A binder for this site on an aminoglycoside adenylyltransferase from the Patescibacteria group has a mixed chemical problem to solve. Helices present aromatic and aliphatic side chains that can shed water on contact, while the neighboring loops offer charged residues and backbone groups that need polar partners. The binder, a nanobody, has to accommodate both kinds of surface at once.

Target sequence: MTVNKYTRQLEDLALRIAKAAKESKKDYFIGGGLAIDFFYGQITRNHHDIDFHPILEDTVWWIEWFKSRGYKVTNRLDPKFPETWRVYNFEGEAIIDMWPLQQENGVLLINCEGKYVDAGRYWKETKLVDYKKVDIRIENPQRVLEQKTRHASQSQKYRRVDLHDFKLLGKEPK

Starting nanobody: QVQLQESGGGLVQPGGSLRLSCAASGTTFSSALMGWYRQAPGKERELVASINDNGYELYAESVEGRFTISRDNVKNTLYLQMNSLKPEDTAMYYCRDIWSNSWGQGTQVTVSS

Modelled complex:
């Protein structure tokens, strides 16, 4: 599969995020399908956005970081998950899905309807990978696959891109 | 504790062939997700090919149709058959157990007249 220019822009932006986070000593990780590709060490398919998980305390810093680079940042206005944002490029494409998480003793929490609940993710399980000479922190690929399974249960089908990711990692669903 | 040792590299003429081997120990090889990567001088390391425990193969576009990855779960050995070699295939080739993020030391492949 030929990797399109849009996906290459997502790859580049993820690397810039990783560099900025390292320079500013900000904790974060990249989730979703890009995390699997960074773990693998190659972009294996086209992607639609970056799943970005900064630490909650750094949310305003990241919003300003994106805005200072000409991106538009909007709150998702999701009543279930009020502390979530989208980042748009100049073309109006939603390139980042930003879901900040509160870290407490290695457990990651998310604001759900005004209460902080277990996000089902753990800081200790994230991985630091060397990708194109950039240290980038990613969600554990097994956790990413579990999220795709939960999504498919809710939608009653697997997405074509999710089936690719399962096949790549030898974890095809039943 | 995973140990990977590559062999089979060398000097070959354009259009030639080489077969790389990677002997694995300290892992359950039959369930491993294995890959070959390469790094040319001054370039980033890139995936060449991978094979999962079900036999699914993935290839970089630059080598598809010319290279074949395979595994021998009895000998705990990963292979890369490289045919129709080009000068741009010149690189250090590395074996990787992807899940454990374990790397071999590398074997040099040089394609030159």
């Amino acid at each position: 599969m030929t990797v399109n220019k849009y996906t290459r822009q997502l790859e580049d932006l993820a690397l810039r995020i990783a560099k900025a986070a390292k320079e500013s000593k900000k904790d974060y990780f990249i989730g979703g399908g890009l995390a699997i590709d960074f773990f693998y060490g190659q972009i294996t398919r086209n992607h639609h956005d970056i799943d970005f998980h900064p630490i909650l305390e750094d949310t305003v810093w990241w919003i300003e970081w994106f805005k200072s680079r000409g991106y538009k940042v909007t709150n998702r206005l999701d009543p279930k998950f009020p502390e979530t944002w989208r980042v748009y490029n100049f073309e109006g494409e939603a390139i980042i899905d930003m879901w900040p998480l509160q870290q407490e003793n290695g457990v990651l929490l998310i604001n759900c309807e005004g209460k902080y609940v277990d996000a089902g993710r753990y800081w200790k399980e994230t991985k630091l990978v060397d990708y194109k000479k950039v240290d980038i922190r990613i969600e554990n690929p097994q956790r990413v696959l579990e999220q795709k399974t939960r999504h498919a249960s809710q939608s009653q089908k697997y997405r074509r891109v999710d089936l690719h990711d399962f096949k790549l990692l030898g974890k095809e669903p039943k | 504790q995973v140990q990977l040792q590559e062999s089979g590299g060398g000097l070959v003429q354009p259009g030639g062939s080489l077969r790389l081997s990677c002997a694995a120990s300290g892992t359950t090889f039959s369930s491993a997700l294995m890959g070959w990567y390469r790094q040319a001088p001054g370039k980033e390391r890139e995936l060449v090919a991978s094979i999962n425990d079900n036999g699914y193969e993935l290839y970089a576009e630059s080598v598809e149709g010319r290279f074949t990855i395979s595994r021998d779960n009895v000998k705990n050995t990963l292979y890369l058959q490289m045919n129709s070699l080009k000068p741009e295939d010149t690189a250090m080739y590395y074996c990787r157990d992807i899940w454990s993020n374990s790397w071999g030391q590398g074997t040099q492949v040089t394609v030159s007249s």

Residues are numbered sequentially along each chain, not by an antibody scheme. All structures and binding effects here are predicted by computation, and none is measured in a laboratory. Each step makes one or more replacements in the parent sequence, meaning the best design so far, and is judged against it.

## Step 1: position 53

D53N is expected to help binding. The binder's Asp53, in CDR2, only grazes the target's Gly170, and Asn53 does the same, so the contacts do not explain the gain. One possibility is that a neutral amide sits more comfortably than a carboxylate near the target's acidic Glu172. The replacement is carried forward.

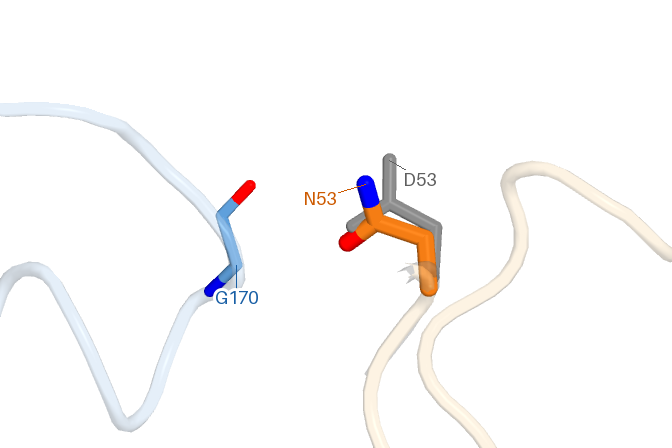
D53N beside the target's Gly170, with the old side chain in gray, the new one in orange and target residues in blue. In every panel, a dashed line is a polar contact in that particular model; the discussion ignores those that don't recur across predictions.

## Step 2: position 96

R96S is expected to hurt badly. The binder's Arg96, in CDR3, hydrogen-bonds to the backbone of the target's Phe39 and Tyr40, and with serine there the complex can no longer be modelled reliably. Arginine's long side chain ends in donors well suited to backbone carbonyls, and serine is probably too short to reach them. Arg96 stays.

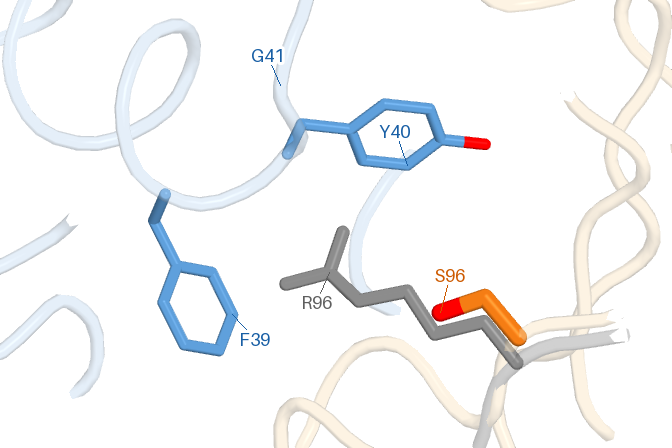
R96S with the target's Phe39, Tyr40 and Gly41.

## Step 3: position 33

With L33V, the change is expected to help greatly. In CDR1, the binder's Leu33 rests against the target's Tyr40 and Leu169, whereas the shorter Val33 touches only Leu169. The gains appear in CDR2: Asn53 now lies against the target's Gly170 and hydrogen-bonds to its backbone, and Asn54 forms a hydrogen bond with the target's Glu172. A smaller side chain seems to let the neighboring loop settle closer. Val33 joins the parent sequence.

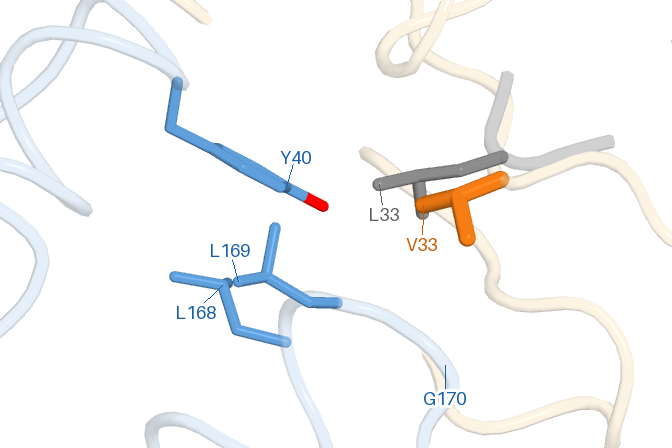
L33V among the target's Tyr40, Leu168, Leu169 and Gly170.

## Step 4: positions 53 and 99

The pair N53L/W99Y is expected to hurt severely. In the parent sequence, Trp99 of CDR3 spreads across the target's Phe39, Pro141, Gln142, Leu169 and Lys171 and hydrogen-bonds to the Leu169 backbone, while Asn53 bonds to the target's Gly170. The variant has no dependable binding arrangement. Leucine cannot hydrogen-bond through its side chain, and tyrosine offers a smaller ring with a differently placed donor. Either could be responsible, and neither is kept.

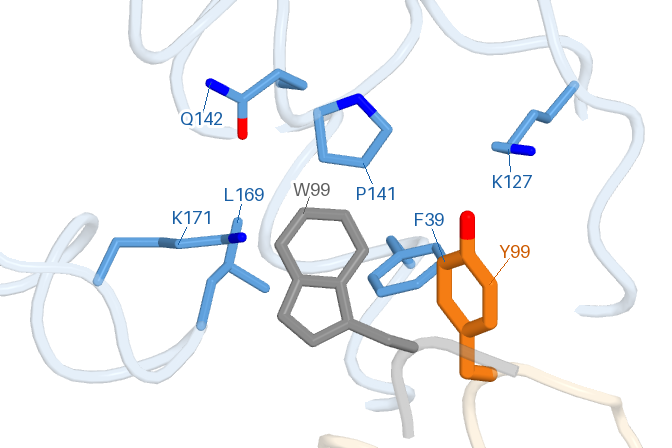
W99Y with the target's Phe39, Pro141, Gln142, Leu169 and Lys171.

## Step 5: position 56

Y56S is expected to hurt. The binder's Tyr56, in CDR2, lies against the target's Lys167, and Ser56 still reaches that residue. The partner is unchanged, but an aromatic ring can cover much more of a lysine's hydrocarbon stem than serine can, which may account for the difference. The parent sequence keeps Tyr56.

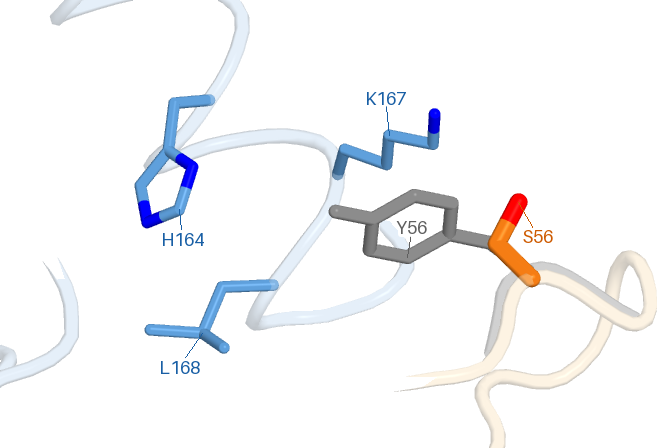
Y56S near the target's His164, Lys167 and Leu168.

## Step 6: positions 56 and 58

Together, Y56W/L58Y are expected to help. Where the binder's Tyr56 touches the target's Lys167, Trp56 covers Leu168 as well. Nearby in CDR2, Leu58 simply rests on the target's Thr44, whereas Tyr58 keeps that contact, hydrogen-bonds to the Thr44 backbone and reaches the target's His164. Larger rings plausibly suit this stretch because they span more of the helix surface, and tyrosine also supplies a hydroxyl for the adjacent loop. The gain belongs to the pair, and both replacements are carried forward.

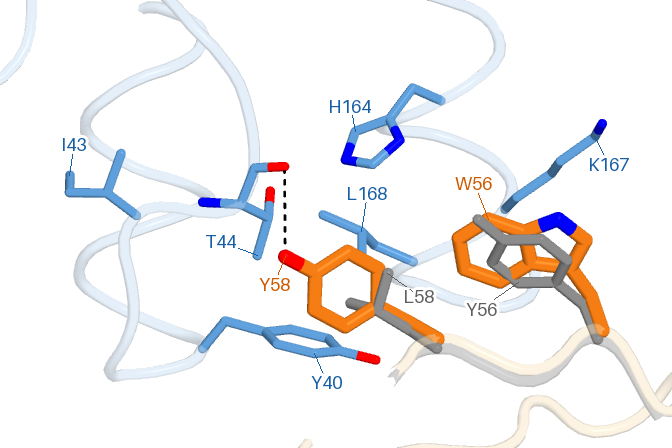
Y56W/L58Y with the target's Thr44, His164, Lys167 and Leu168.

## Step 7: position 98

The replacement I98F is expected to hurt substantially. The binder's Ile98, in CDR3, nestles against the target's Phe39 and Tyr40, but Phe98 retains only Tyr40. The effects spread: the binder's Leu47 loses its backbone hydrogen bond with the target's Gln42, its Glu61 loses a hydrogen bond to the target's Thr2, and its Tyr58 shifts from the target's His164 to Leu168. This suggests that the rigid ring fits poorly and displaces the whole binder. Ile98 is retained.

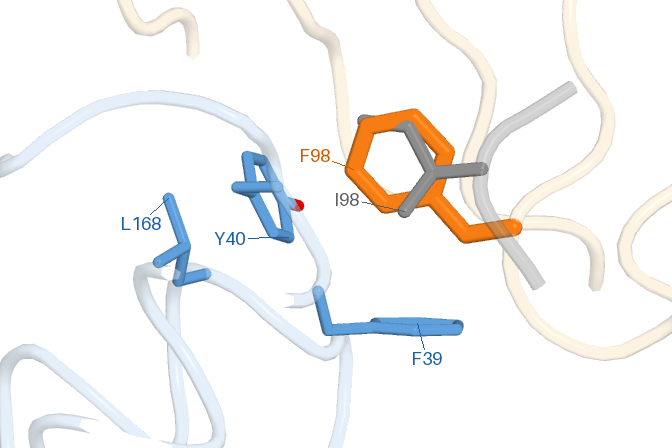
I98F beside the target's Phe39, Tyr40 and Leu168.

## Step 8: position 50

S50T is expected to hurt the interaction. The binder's Ser50, in CDR2, touches the target's Tyr40 and hydrogen-bonds to it. Thr50 does both too, so the contacts give no clear reason for the decline. Its extra methyl group may crowd a spot that has room only for serine. The replacement is dropped.

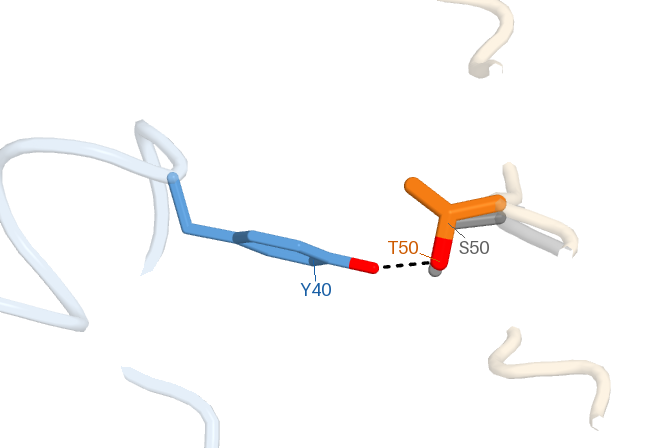
S50T next to the target's Tyr40.

## Step 9: positions 33 and 53

Combining V33T/N53H is expected to hurt a great deal. The parent sequence sets Val33 against the target's Leu169 and Asn53 against its Gly170, but the variant cannot be placed on the target with confidence. Threonine has roughly valine's shape yet brings a hydroxyl to a nonpolar contact, and histidine may be unable to reproduce asparagine's hydrogen bond to the backbone. Their effects cannot be separated, and both are discarded.

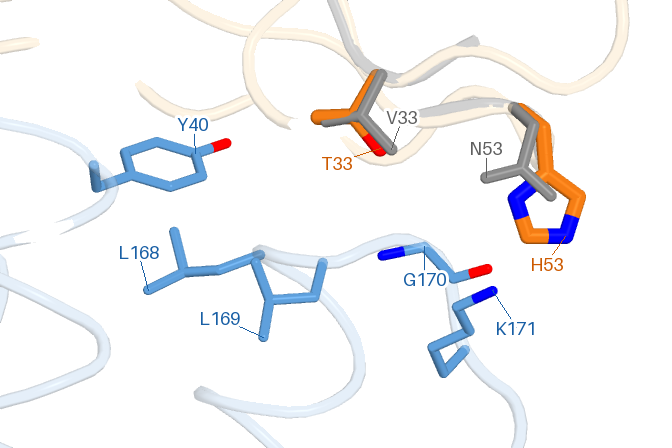
V33T/N53H laid onto the parent sequence's pose, near the target's Tyr40, Leu169 and Gly170.

## Step 10: position 33

V33I is expected to hurt. Like valine, the binder's Ile33 contacts the target's Leu169, but the binder's Asn53 loses its hydrogen bond to the target's Gly170 backbone. A single added carbon may be enough to hold CDR2 a little away from the surface. Val33 remains.

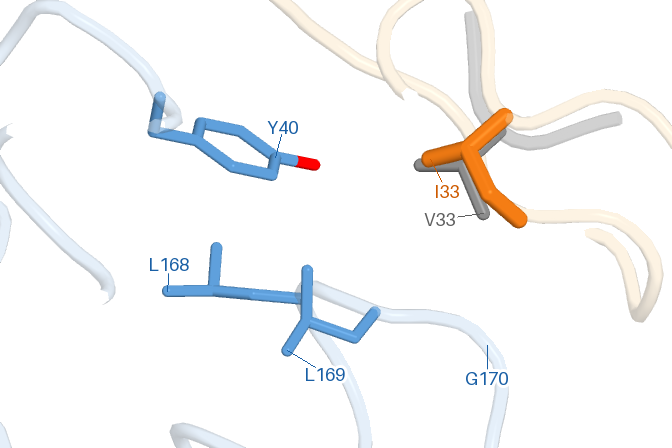
V33I with the target's Tyr40, Leu168, Leu169 and Gly170.

## Step 11: position 33

V33L, which restores the starting residue, is expected to hurt considerably. The binder's Leu33 still meets the target's Leu169, and its Tyr58 picks up the target's Leu168, but Asn53 loses both its hydrogen bond and its close contact with the target's Gly170. Read alongside steps 3 and 10, this suggests that position 33 acts as a spacer, with side chains larger than valine disturbing the fit of CDR2. The parent sequence is unchanged.

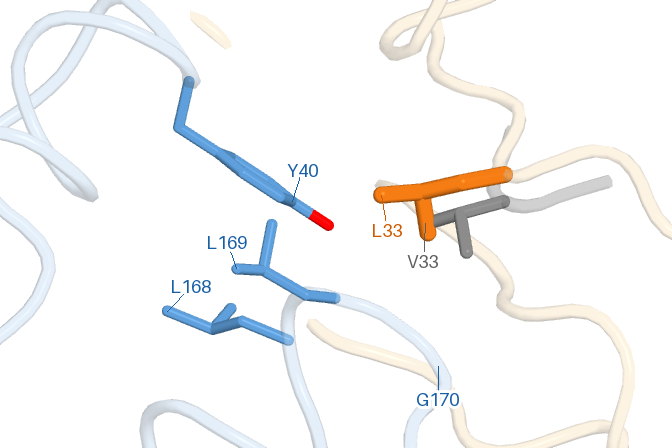
V33L among the target's Tyr40, Leu168, Leu169 and Gly170.

## Step 12: position 98

I98W is expected to hurt heavily. The binder's Ile98 fits against the target's Phe39 and Tyr40, while the tryptophan variant yields no trustworthy model of the complex. As with phenylalanine, the likely difficulty is a broad, flat ring in a space suited to a compact aliphatic group. Aromatic neighbors on the target do not necessarily call for an aromatic partner. Ile98 stays.

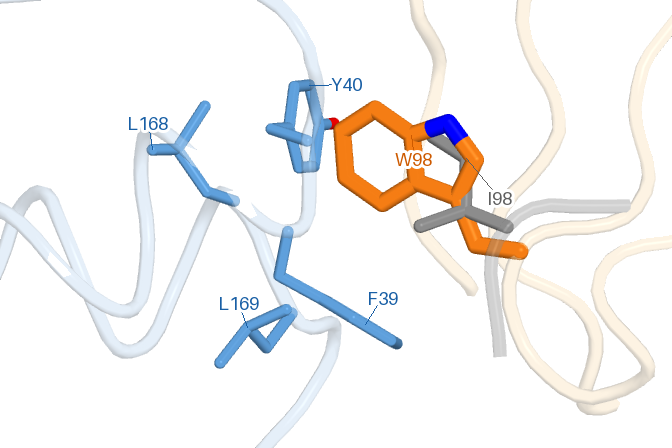
I98W laid onto the parent sequence's pose, with the target's Phe39, Tyr40, Leu168 and Leu169.

## Step 13: position 50

At this position, S50N is expected to hurt sharply. The binder's Ser50 hydrogen-bonds to the target's Tyr40, and with asparagine the prediction settles on no convincing complex. An amide can also hydrogen-bond, but it is bulkier and holds its polar atoms farther out. Together with the threonine result, this points to tight limits on size and geometry. Ser50 is kept.

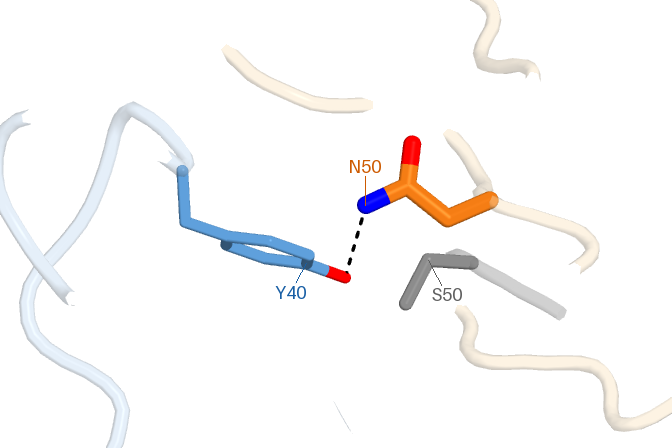
S50N beside the target's Tyr40.

## Step 14: positions 33 and 52

V33L/N52Y is expected to hurt markedly. In the parent sequence, Val33 touches the target's Leu169, and Asn52 of CDR2 lies against the target's Gly170 while hydrogen-bonding to its Lys167 backbone. No reliable bound position emerges for the variant. Tyrosine may be too long to make that close backbone bond, but V33L is already very unfavorable alone, so the cost of N52Y is uncertain. Neither is adopted.

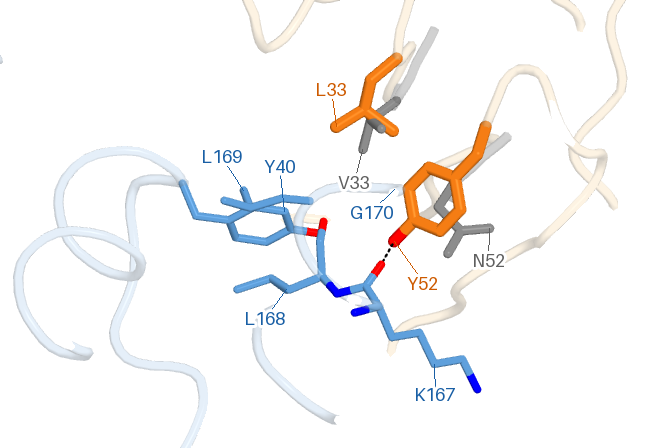
V33L/N52Y with the target's Tyr40, Lys167, Leu169 and Gly170.

## Step 15: positions 50 and 58

Made together, S50I/Y58N are expected to hurt greatly. The binder's Ser50 bonds to the target's Tyr40, and its Tyr58 bridges the target's Thr44 and His164, but the variant's placement is too uncertain to assign contacts. Isoleucine adds bulk and removes a hydroxyl, while asparagine gives up tyrosine's ring and reach. Both are plausible causes, and the parent sequence stands.

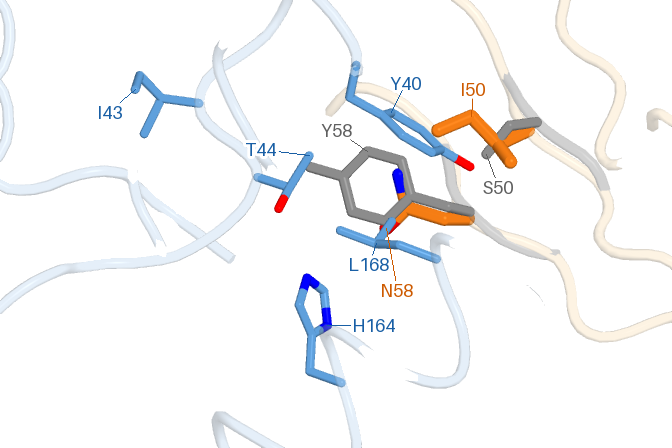
S50I/Y58N laid onto the parent sequence's pose, near the target's Tyr40, Thr44 and His164.

## Step 16: position 58

Y58V is expected to hurt by a wide margin. The binder's Tyr58 contacts the target's Thr44 and His164 and hydrogen-bonds to the Thr44 backbone. Val58 gives all of this up and merely brushes the target's Leu168, and the bond between the binder's Glu61 and the target's Thr2 disappears too. Valine appears too short to bridge the gap and has no hydroxyl to offer. Tyr58 is retained.

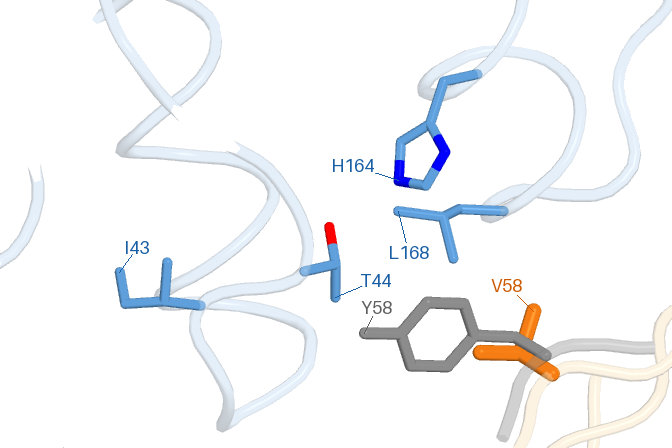
Y58V with the target's Ile43, Thr44, His164 and Leu168.

## What the target wants from a binder

The best design is the one from step 6, carrying L33V/D53N/Y56W/L58Y. It is predicted to bind far better than the starting nanobody, and its interface is modelled with confidence.

Final nanobody: QVQLQESGGGLVQPGGSLRLSCAASGTTFSSAVMGWYRQAPGKERELVASINNNGWEYYAESVEGRFTISRDNVKNTLYLQMNSLKPEDTAMYYCRDIWSNSWGQGTQVTVSS

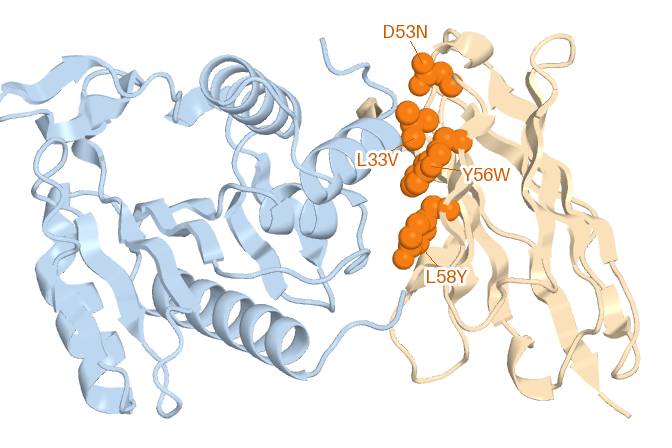
The whole final complex, with the target in pale blue, the binder in pale orange and the side chains that differ from the start as orange spheres.

Around the target's Phe39 and Tyr40, the predictions favor a long hydrogen-bond donor at binder position 96 (arginine), a compact aliphatic residue at 98 (isoleucine) and a very small hydroxyl-bearing one at 50 (serine). The binder's Trp99 covers the adjoining patch, including the target's Pro141 and Leu169, although it is never changed alone. Framework residues Tyr37, Glu44, Leu47 and Glu61 add contacts whose importance is untested.

Along the target's stretch from His164 to Glu172, the predictions favor a small nonpolar valine at binder position 33, apparently leaving room for the asparagines at 52, 53 and 54 to hydrogen-bond to the target's backbone and Glu172. They also favor large aromatics at binder positions 56 and 58: tryptophan over the target's Lys167 and Leu168, and tyrosine between its Thr44 and His164.

The predictions argue against extra bulk at binder positions 33 and 50, aromatic rings at 98, a return to aspartate at 53, and short side chains at 56, 58 or 96.